# Side-chain choices in a minibinder against an immunity protein 35 domain

The site posed the problem of covering a long, largely hydrophobic surface with polar and charged groups scattered along its edges. It belonged to an immunity protein 35 domain-containing protein from a Pseudonocardiaceae bacterium. All structures here were modeled, and the binding outcomes were predicted from those models rather than measured.

Target sequence: MNLHVLDETLRRLGIPTTLVSLGSGVDSAWCVVPADSGSWEVYWLSQGTTYSHVVLDDEPTACYCLLGKLVYDQVLAGEFELPG

Starting binder: MSKEERRRRIKRIAEILLEILEELEDEMRERLEKYEDGEDSGEVKEWMNFFFEAVRILKAFLA

Modelled complex:
């Protein structure tokens, strides 16, 4: 898994690929950025503030971590819950 | 669109999502099991487990 494969997977799932930014901070996006230590950081960026910031050991782990978050958010937002 | 047509469309979407997620489930589980505890390990594991929760929700909906 890498960011290219992650981007393709999100497209198959119907998640807008503009929600993810590789290598730089982009407002209103999940940013996946290599850190100075060789680790990878994942966060949501809004108006200069980072949210849900996590640090991961490598690119594949960062990709899977974010994938789990985004898939859950998509399913939670959908009409898949039984009424009552 | 009718209620019946909407329900059928939503069911098909759930089936497609579940199929894609099941293709990735083994790799996600392996990554989670091999994940070494680190600075944010609780939160990282929570996010990876969200994947499996999404699968459970879709399976329950389709049951």
């Amino acid at each position: 898994m890498n960011l290219h494969v992650l981007d393709e997977t999100l497209r198959r799932l119907g998640i807008p690929t503009t929600l993810v930014s590789l290598g730089s901070g982009v407002d209103s996006a999940w940013c996946v950025v290599p850190a100075d230590s060789g680790s990878w950081e994942v966060y949501w960026l809004s108006q200069g503030t980072t949210y849900s910031h996590v640090v991961l050991d490598d690119e594949p782990t960062a990709c899977y971590c974010l994938l789990g978050k985004l898939v859950y958010d998509q399913v939670l937002a959908g009409e898949f819950e039984l009424p009552g | 669109m009718s209620k019946e047509e909407r329900r059928r469309r939503i069911k098909r979407i759930a089936e497609i999502l579940l199929e894609i997620l099941e293709e990735l489930e083994d790799e996600m589980r392996e990554r989670l099991e091999k994940y070494e505890d680190g600075e944010d390990s609780g939160e990282v594991k929570e996010w990876m487990n969200f994947f499996f929760e999404a699968v459970r929700i879709l399976k329950a909906f389709l049951a």

The 63-residue binder had two helices joined by a loop. Each mutant was made from, and compared with, the best design up to that point, called the reference. Residues belong to the binder unless marked as the target's.

## 1. V44L and L58F

In helix 2, V44 packed against target L56 and C65, and L58 against target V75 and F80. The mutant scored far below the reference. L44 kept the same partners, F58 traded target V75 for V71, and the binder shifted, pulling A14 off target F80. Added bulk at one or both positions may have displaced it.

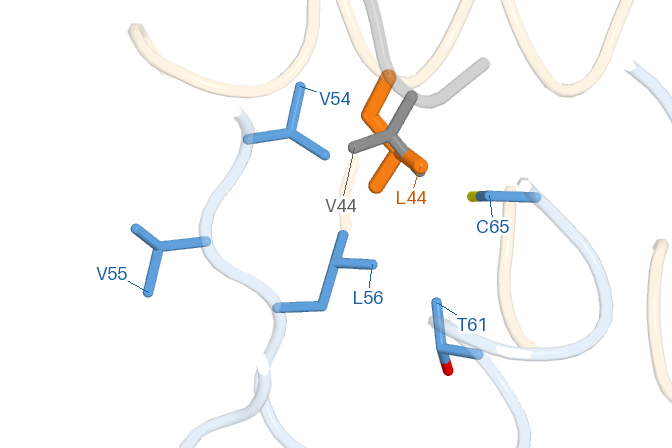
V44L beside target V54, L56 and C65, with the old side chain gray, the new one orange and target residues blue. Here and below, any dashes link polar atoms that lie close in one sampled model; some don't hold up in repeat predictions, and the text doesn't count them.

## 2. R31F and A54L

R31 in helix 1 lay against target T61 and Y64, while A54 in helix 2 met target V71 and V75. This pair was computed to be highly unfavorable, and no reliable binding geometry emerged. Leucine may have overfilled the space around alanine, or phenylalanine may have suited the partly polar patch poorly.

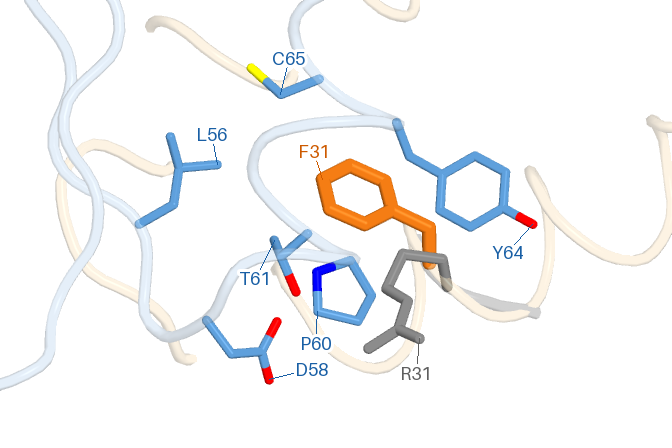
R31F near target D58, T61 and Y64, with the mutant superposed on the earlier design's pose.

## 3. L17N and F50G

L17 in helix 1 contacted target L13 and F80, and F50 in helix 2 rested on target K69 and Y72. The mutant ranked level with the reference, which was retained. N17 held only target L13, G50 grazed target G68 and Y72, and D40 lost its contacts. Either both large side chains were dispensable or the substitutions offset each other.

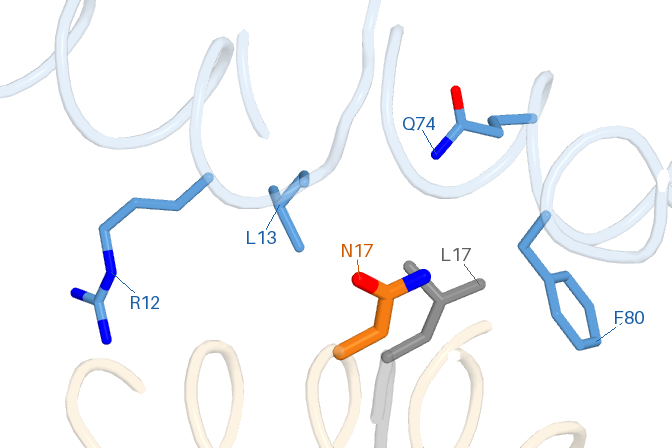
L17N among target R12, L13, Q74 and F80.

## 4. A14T and I57L

A14 in helix 1 sat against target F80, and I57 in helix 2 against target V75. The mutant was predicted to bind worse. L57 still reached target V75, but T14 had no persistent partner and F61 left target F80. Threonine's branched, polar side chain may have fitted poorly beside that ring, although neither substitution was tested alone.

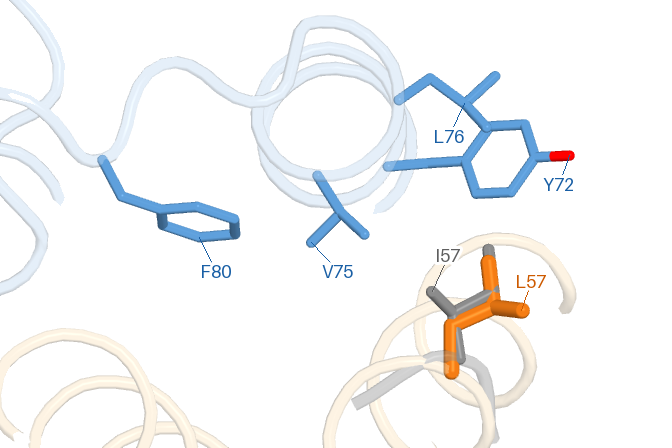
I57L near target Y72, V75, L76 and F80.

## 5. L24F and F52L

L24 in helix 1 only brushed target T9 and L67, and F52 in helix 2 had no lasting target contact. Together the substitutions scored below the reference. F24 reached target M1, V5, T9 and Y64, and L52 stayed off the interface. However, A54 lost target V71 and V75, so the new packing may have come at the expense of helix 2.

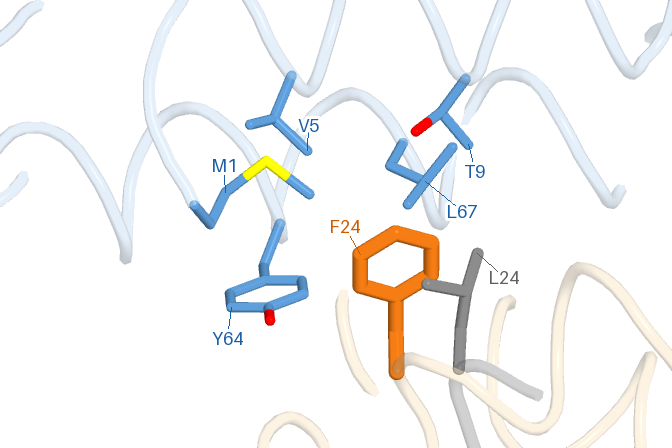
L24F with target M1, V5, T9, Y64 and L67.

## 6. E27D and D40N

E27 in helix 1 packed on and hydrogen-bonded to target Y64. The loop residue D40 touched target V54 and hydrogen-bonded to the backbone of target V55. The mutant ranked lower. D27 preserved both interactions, whereas N40 lost the backbone bond and merely skimmed target H53 and V54. That lost bond was the likelier cause, since a carboxylate accepts hydrogen bonds more strongly than an amide.

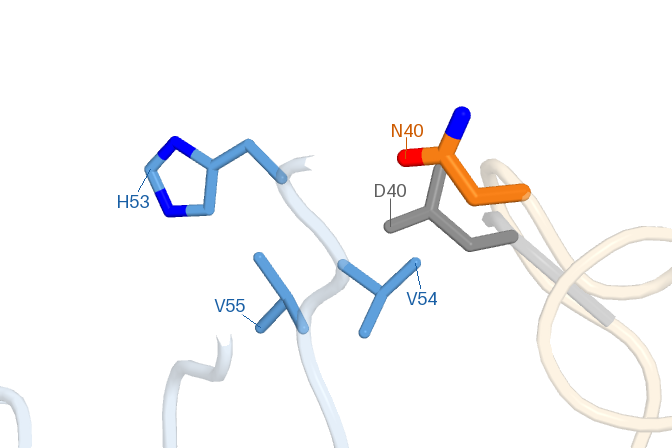
D40N beside target H53, V54 and V55.

## 7. R6K and E53R

R6, early in helix 1, scarcely reached target E79, while E53 in helix 2 leaned on target Y72. Predicted binding was essentially unchanged, and the reference stayed. K6 formed a salt bridge with target E79, and R53 remained on target Y72. An ion pair at the edge of a site competes with water, which may explain the lack of gain.

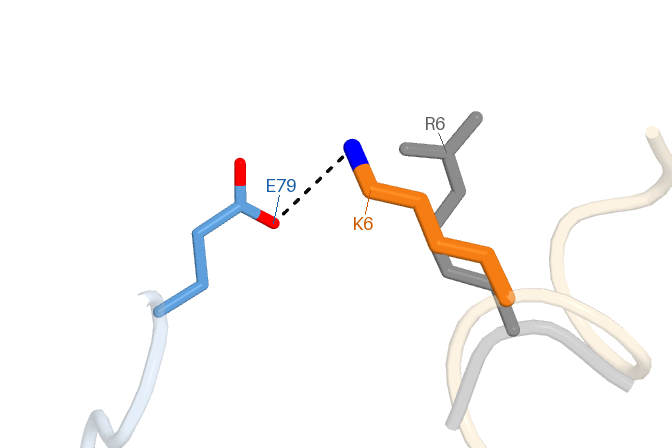
R6K next to target E79.

## 8. R31S and E43Y

R31 spanned target T61 and Y64, and E43, early in helix 2, touched target V54. The combination was computed to be unfavorable. Y43 added target S52, but S31 kept only target Y64, and Y35 and D40 lost packing against target T61 and V54, respectively. Serine was perhaps too short to support this end of the binder, or tyrosine crowded the loop.

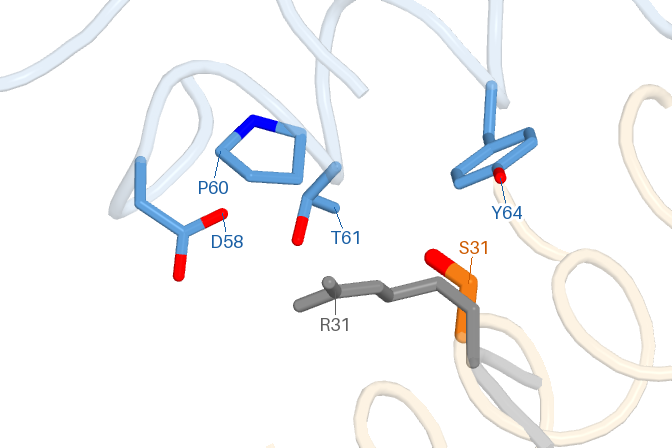
R31S near target D58, P60, T61 and Y64.

## 9. D40R and L58K

D40 linked the loop to target V54 and V55, and L58 covered target V75 and F80. The mutant ranked far lower and could not be placed on the target with confidence. Arginine could not replace aspartate as a hydrogen-bond acceptor, and lysine brought a charge to a nonpolar patch. Either could have been responsible.

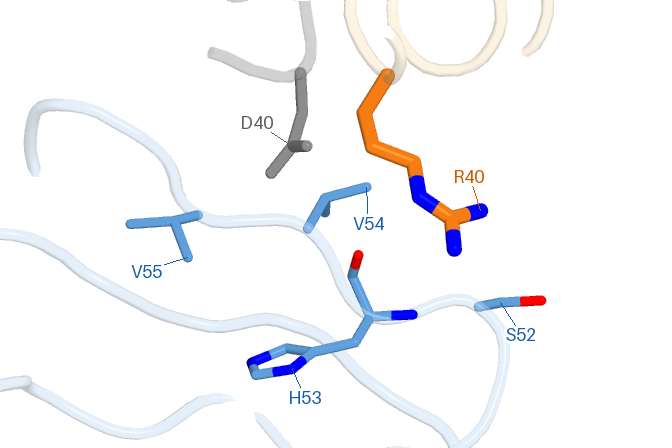
D40R with target S52, H53, V54 and V55.

## 10. V44W and L58I

V44 fitted against target L56 and C65, and L58 against target V75 and F80. Much worse binding was predicted. W44 exchanged target C65 for V54, I58 made no consistent contact, and the salt bridge from E23 to target R12 disappeared. Tryptophan may have been too large, and isoleucine's branch near the backbone may have limited its reach.

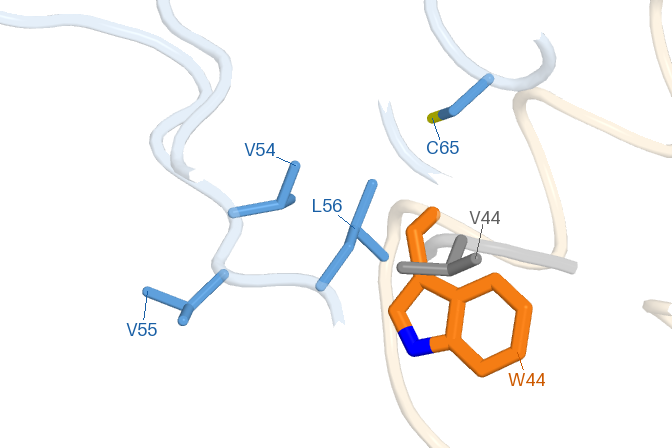
V44W among target V54, V55, L56 and C65.

## 11. I57Y and F61W

Toward the end of helix 2, I57 touched target V75 and F61 touched target F80. These substitutions scored far below the reference. Y57 moved to target L76, W61 found no stable partner, and both A54 and L58 lost target V75. The larger rings probably kept the helix from lying close to the target.

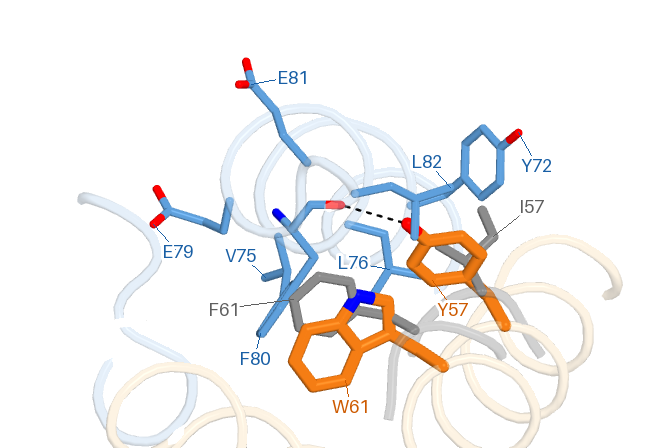
I57Y and F61W near target V75, L76 and F80.

## 12. E53K and F61Y

E53 rested on target Y72, and F61 on target F80. The mutant ranked below the reference. Both new residues kept those partners, and K53 added a hydrogen bond to target Y72, so the contacts did not explain the loss. An unsatisfied hydroxyl on Y61 was one possibility.

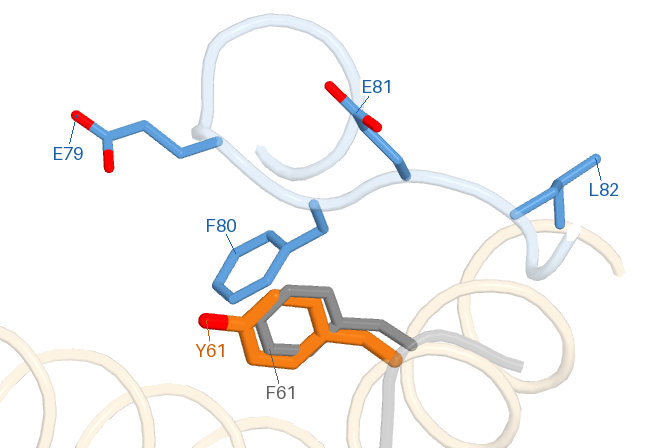
F61Y beside target E79, F80, E81 and L82.

## 13. I16R and E43M

I16 in helix 1 had no regular target partner, and E43 lay on target V54. The mutant scored above the starting design and became the reference. R16 only grazed target R12, while M43 packed on target S52 and V54, and V44 also gained target V54. Methionine's flexible, nonpolar chain probably suited this strand better than a carboxylate, though a contribution from R16 could not be excluded.

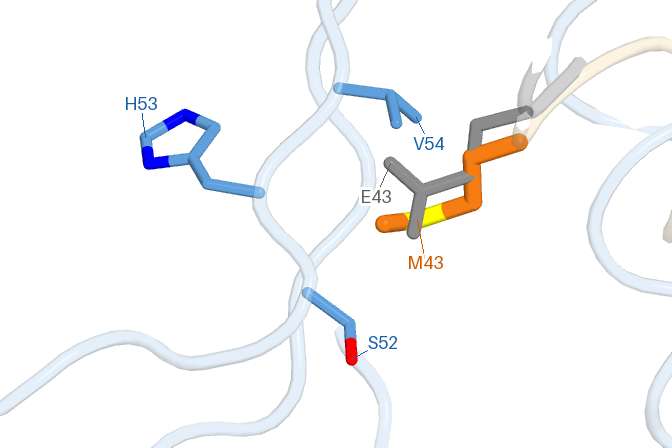
E43M with target S52, H53 and V54.

## 14. F50L and I57L

In the new reference, F50 contacted target Y72 and I57 contacted target V75. The substitutions were computed to be about neutral and were not kept. Each leucine retained the old partner, and R16 sat close to the like-charged target R12. Leucine appeared acceptable at 57, which pointed tentatively to A14T as the problem in mutant 4.

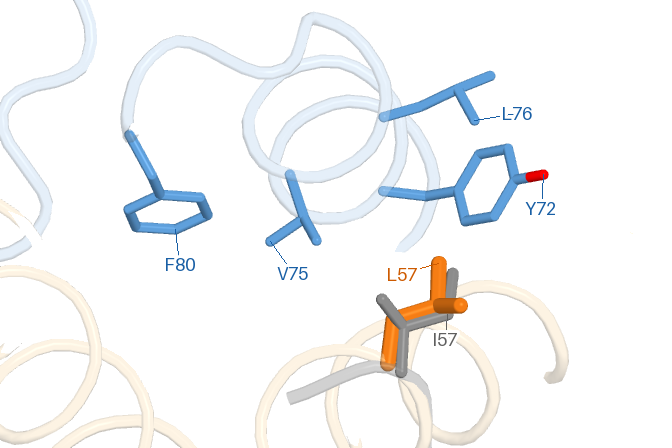
I57L alongside target Y72, V75, L76 and F80.

## 15. F50G and E53K

F50 and E53, a helical turn apart, both lay against target Y72. This mutant was predicted to bind better and became the reference, carrying I16R and E43M with it. G50 made only glancing contact with target G68 and Y72, K53 packed on Y72, and L17 gained target Q74. Removing the phenyl ring may have eased crowding and let lysine's long chain settle on the tyrosine. Neither substitution had brought a gain with its earlier partner, so the credit could not be divided.

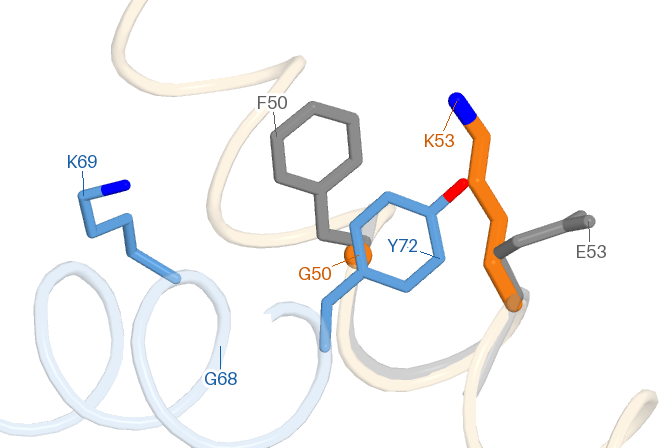
F50G and E53K facing target G68, K69 and Y72.

## 16. E27P and R31E

E27 packed on and hydrogen-bonded to target Y64. R31 now formed a salt bridge with target D58, hydrogen-bonded to target T61, and packed on target T61 and Y64. The mutant scored about the same, so the reference stood. P27 lost the hydrogen bond, and E31 faced target D58 with a like charge but kept its other contacts. Retained packing, plus a contact between M28 and target L67, may have compensated, although proline usually strains a helix.

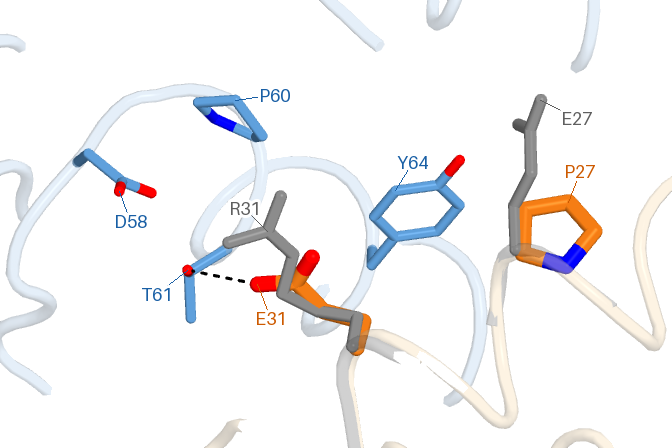
E27P and R31E near target D58, P60, T61 and Y64.

## 17. M28E and F61L

M28 in helix 1 packed against target Y64, and F61 against target F80 and E81. The outcome was computed to be strongly unfavorable, with no dependable model of the complex. Burying a carboxylate beside the tyrosine or removing the aromatic partner of target F80 could each have accounted for it.

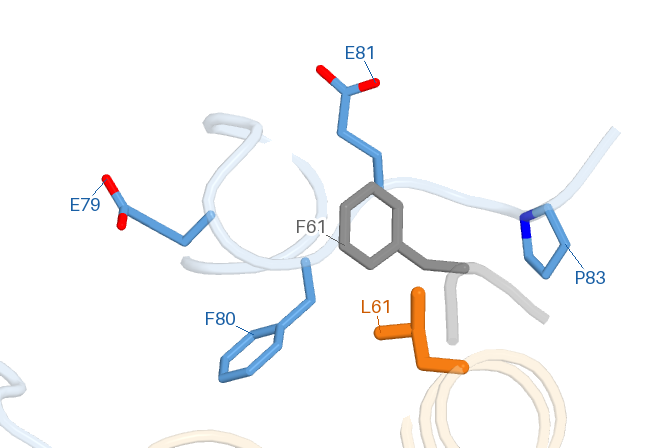
F61L with target E79, F80, E81 and P83.

## 18. K3R and L24F

In helix 1, K3 had no sustained target contact, and L24 lightly touched target M1, T9 and L67. The mutant ranked alongside the reference and was not adopted. R3 stayed off the interface, while F24 again packed on target M1, V5, T9 and Y64. The ring thus seemed tolerated without being useful, and the loss in mutant 5 may have involved F52L or the different background.

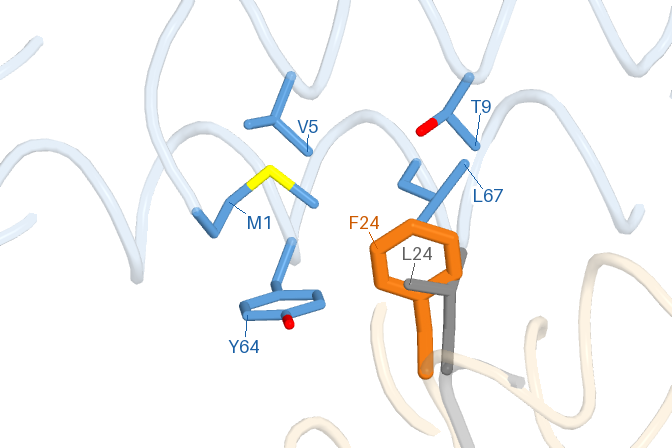
L24F amid target M1, V5, T9, Y64 and L67.

## The final design and what the target favored

Mutant 15 was the best overall, carrying I16R, E43M, F50G and E53K. It ranked far higher than the starting design, and its interface was predicted with confidence.

Final binder: MSKEERRRRIKRIAERLLEILEELEDEMRERLEKYEDGEDSGMVKEWMNGFFKAVRILKAFLA

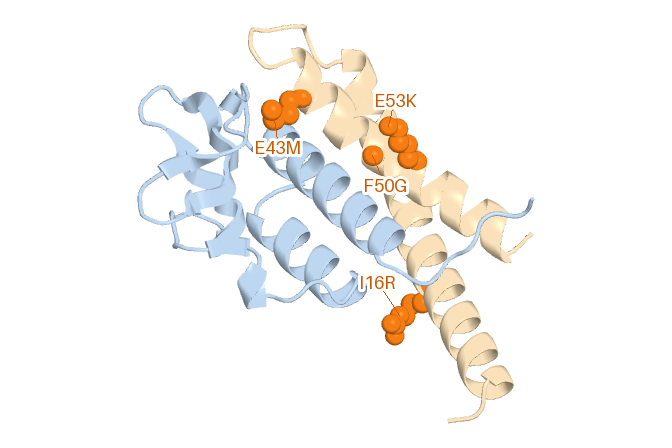
The final complex, with the target pale blue, the binder pale orange and side chains that differ from the start as orange spheres.

The predictions favored closely fitted nonpolar side chains around target V71, V75 and F80. I10, A14, L17, L21, A54, I57, L58 and F61 covered this patch, with small residues at 14 and 54, leucine at 58 and phenylalanine at 61. Every mutant that altered one of those four ranked lower, though always with a second substitution present.

Elsewhere, the models favored a compact V44 against target L56 and C65, flexible M43 on target S52 and V54, and aspartate at 40 to bond with the target V55 backbone. W47, never varied, spanned target W30, S52, C65 and K69. Target Y64 was best served by nonpolar M28 and a long side chain at 31, and target Y72 by glycine at 50 paired with lysine at 53.

The predictions argued against extra bulk at 44, 54, 57 and 61, and against charge at 28 or 58. An added salt bridge at 6 or a larger ring at 24 brought no evident computed gain.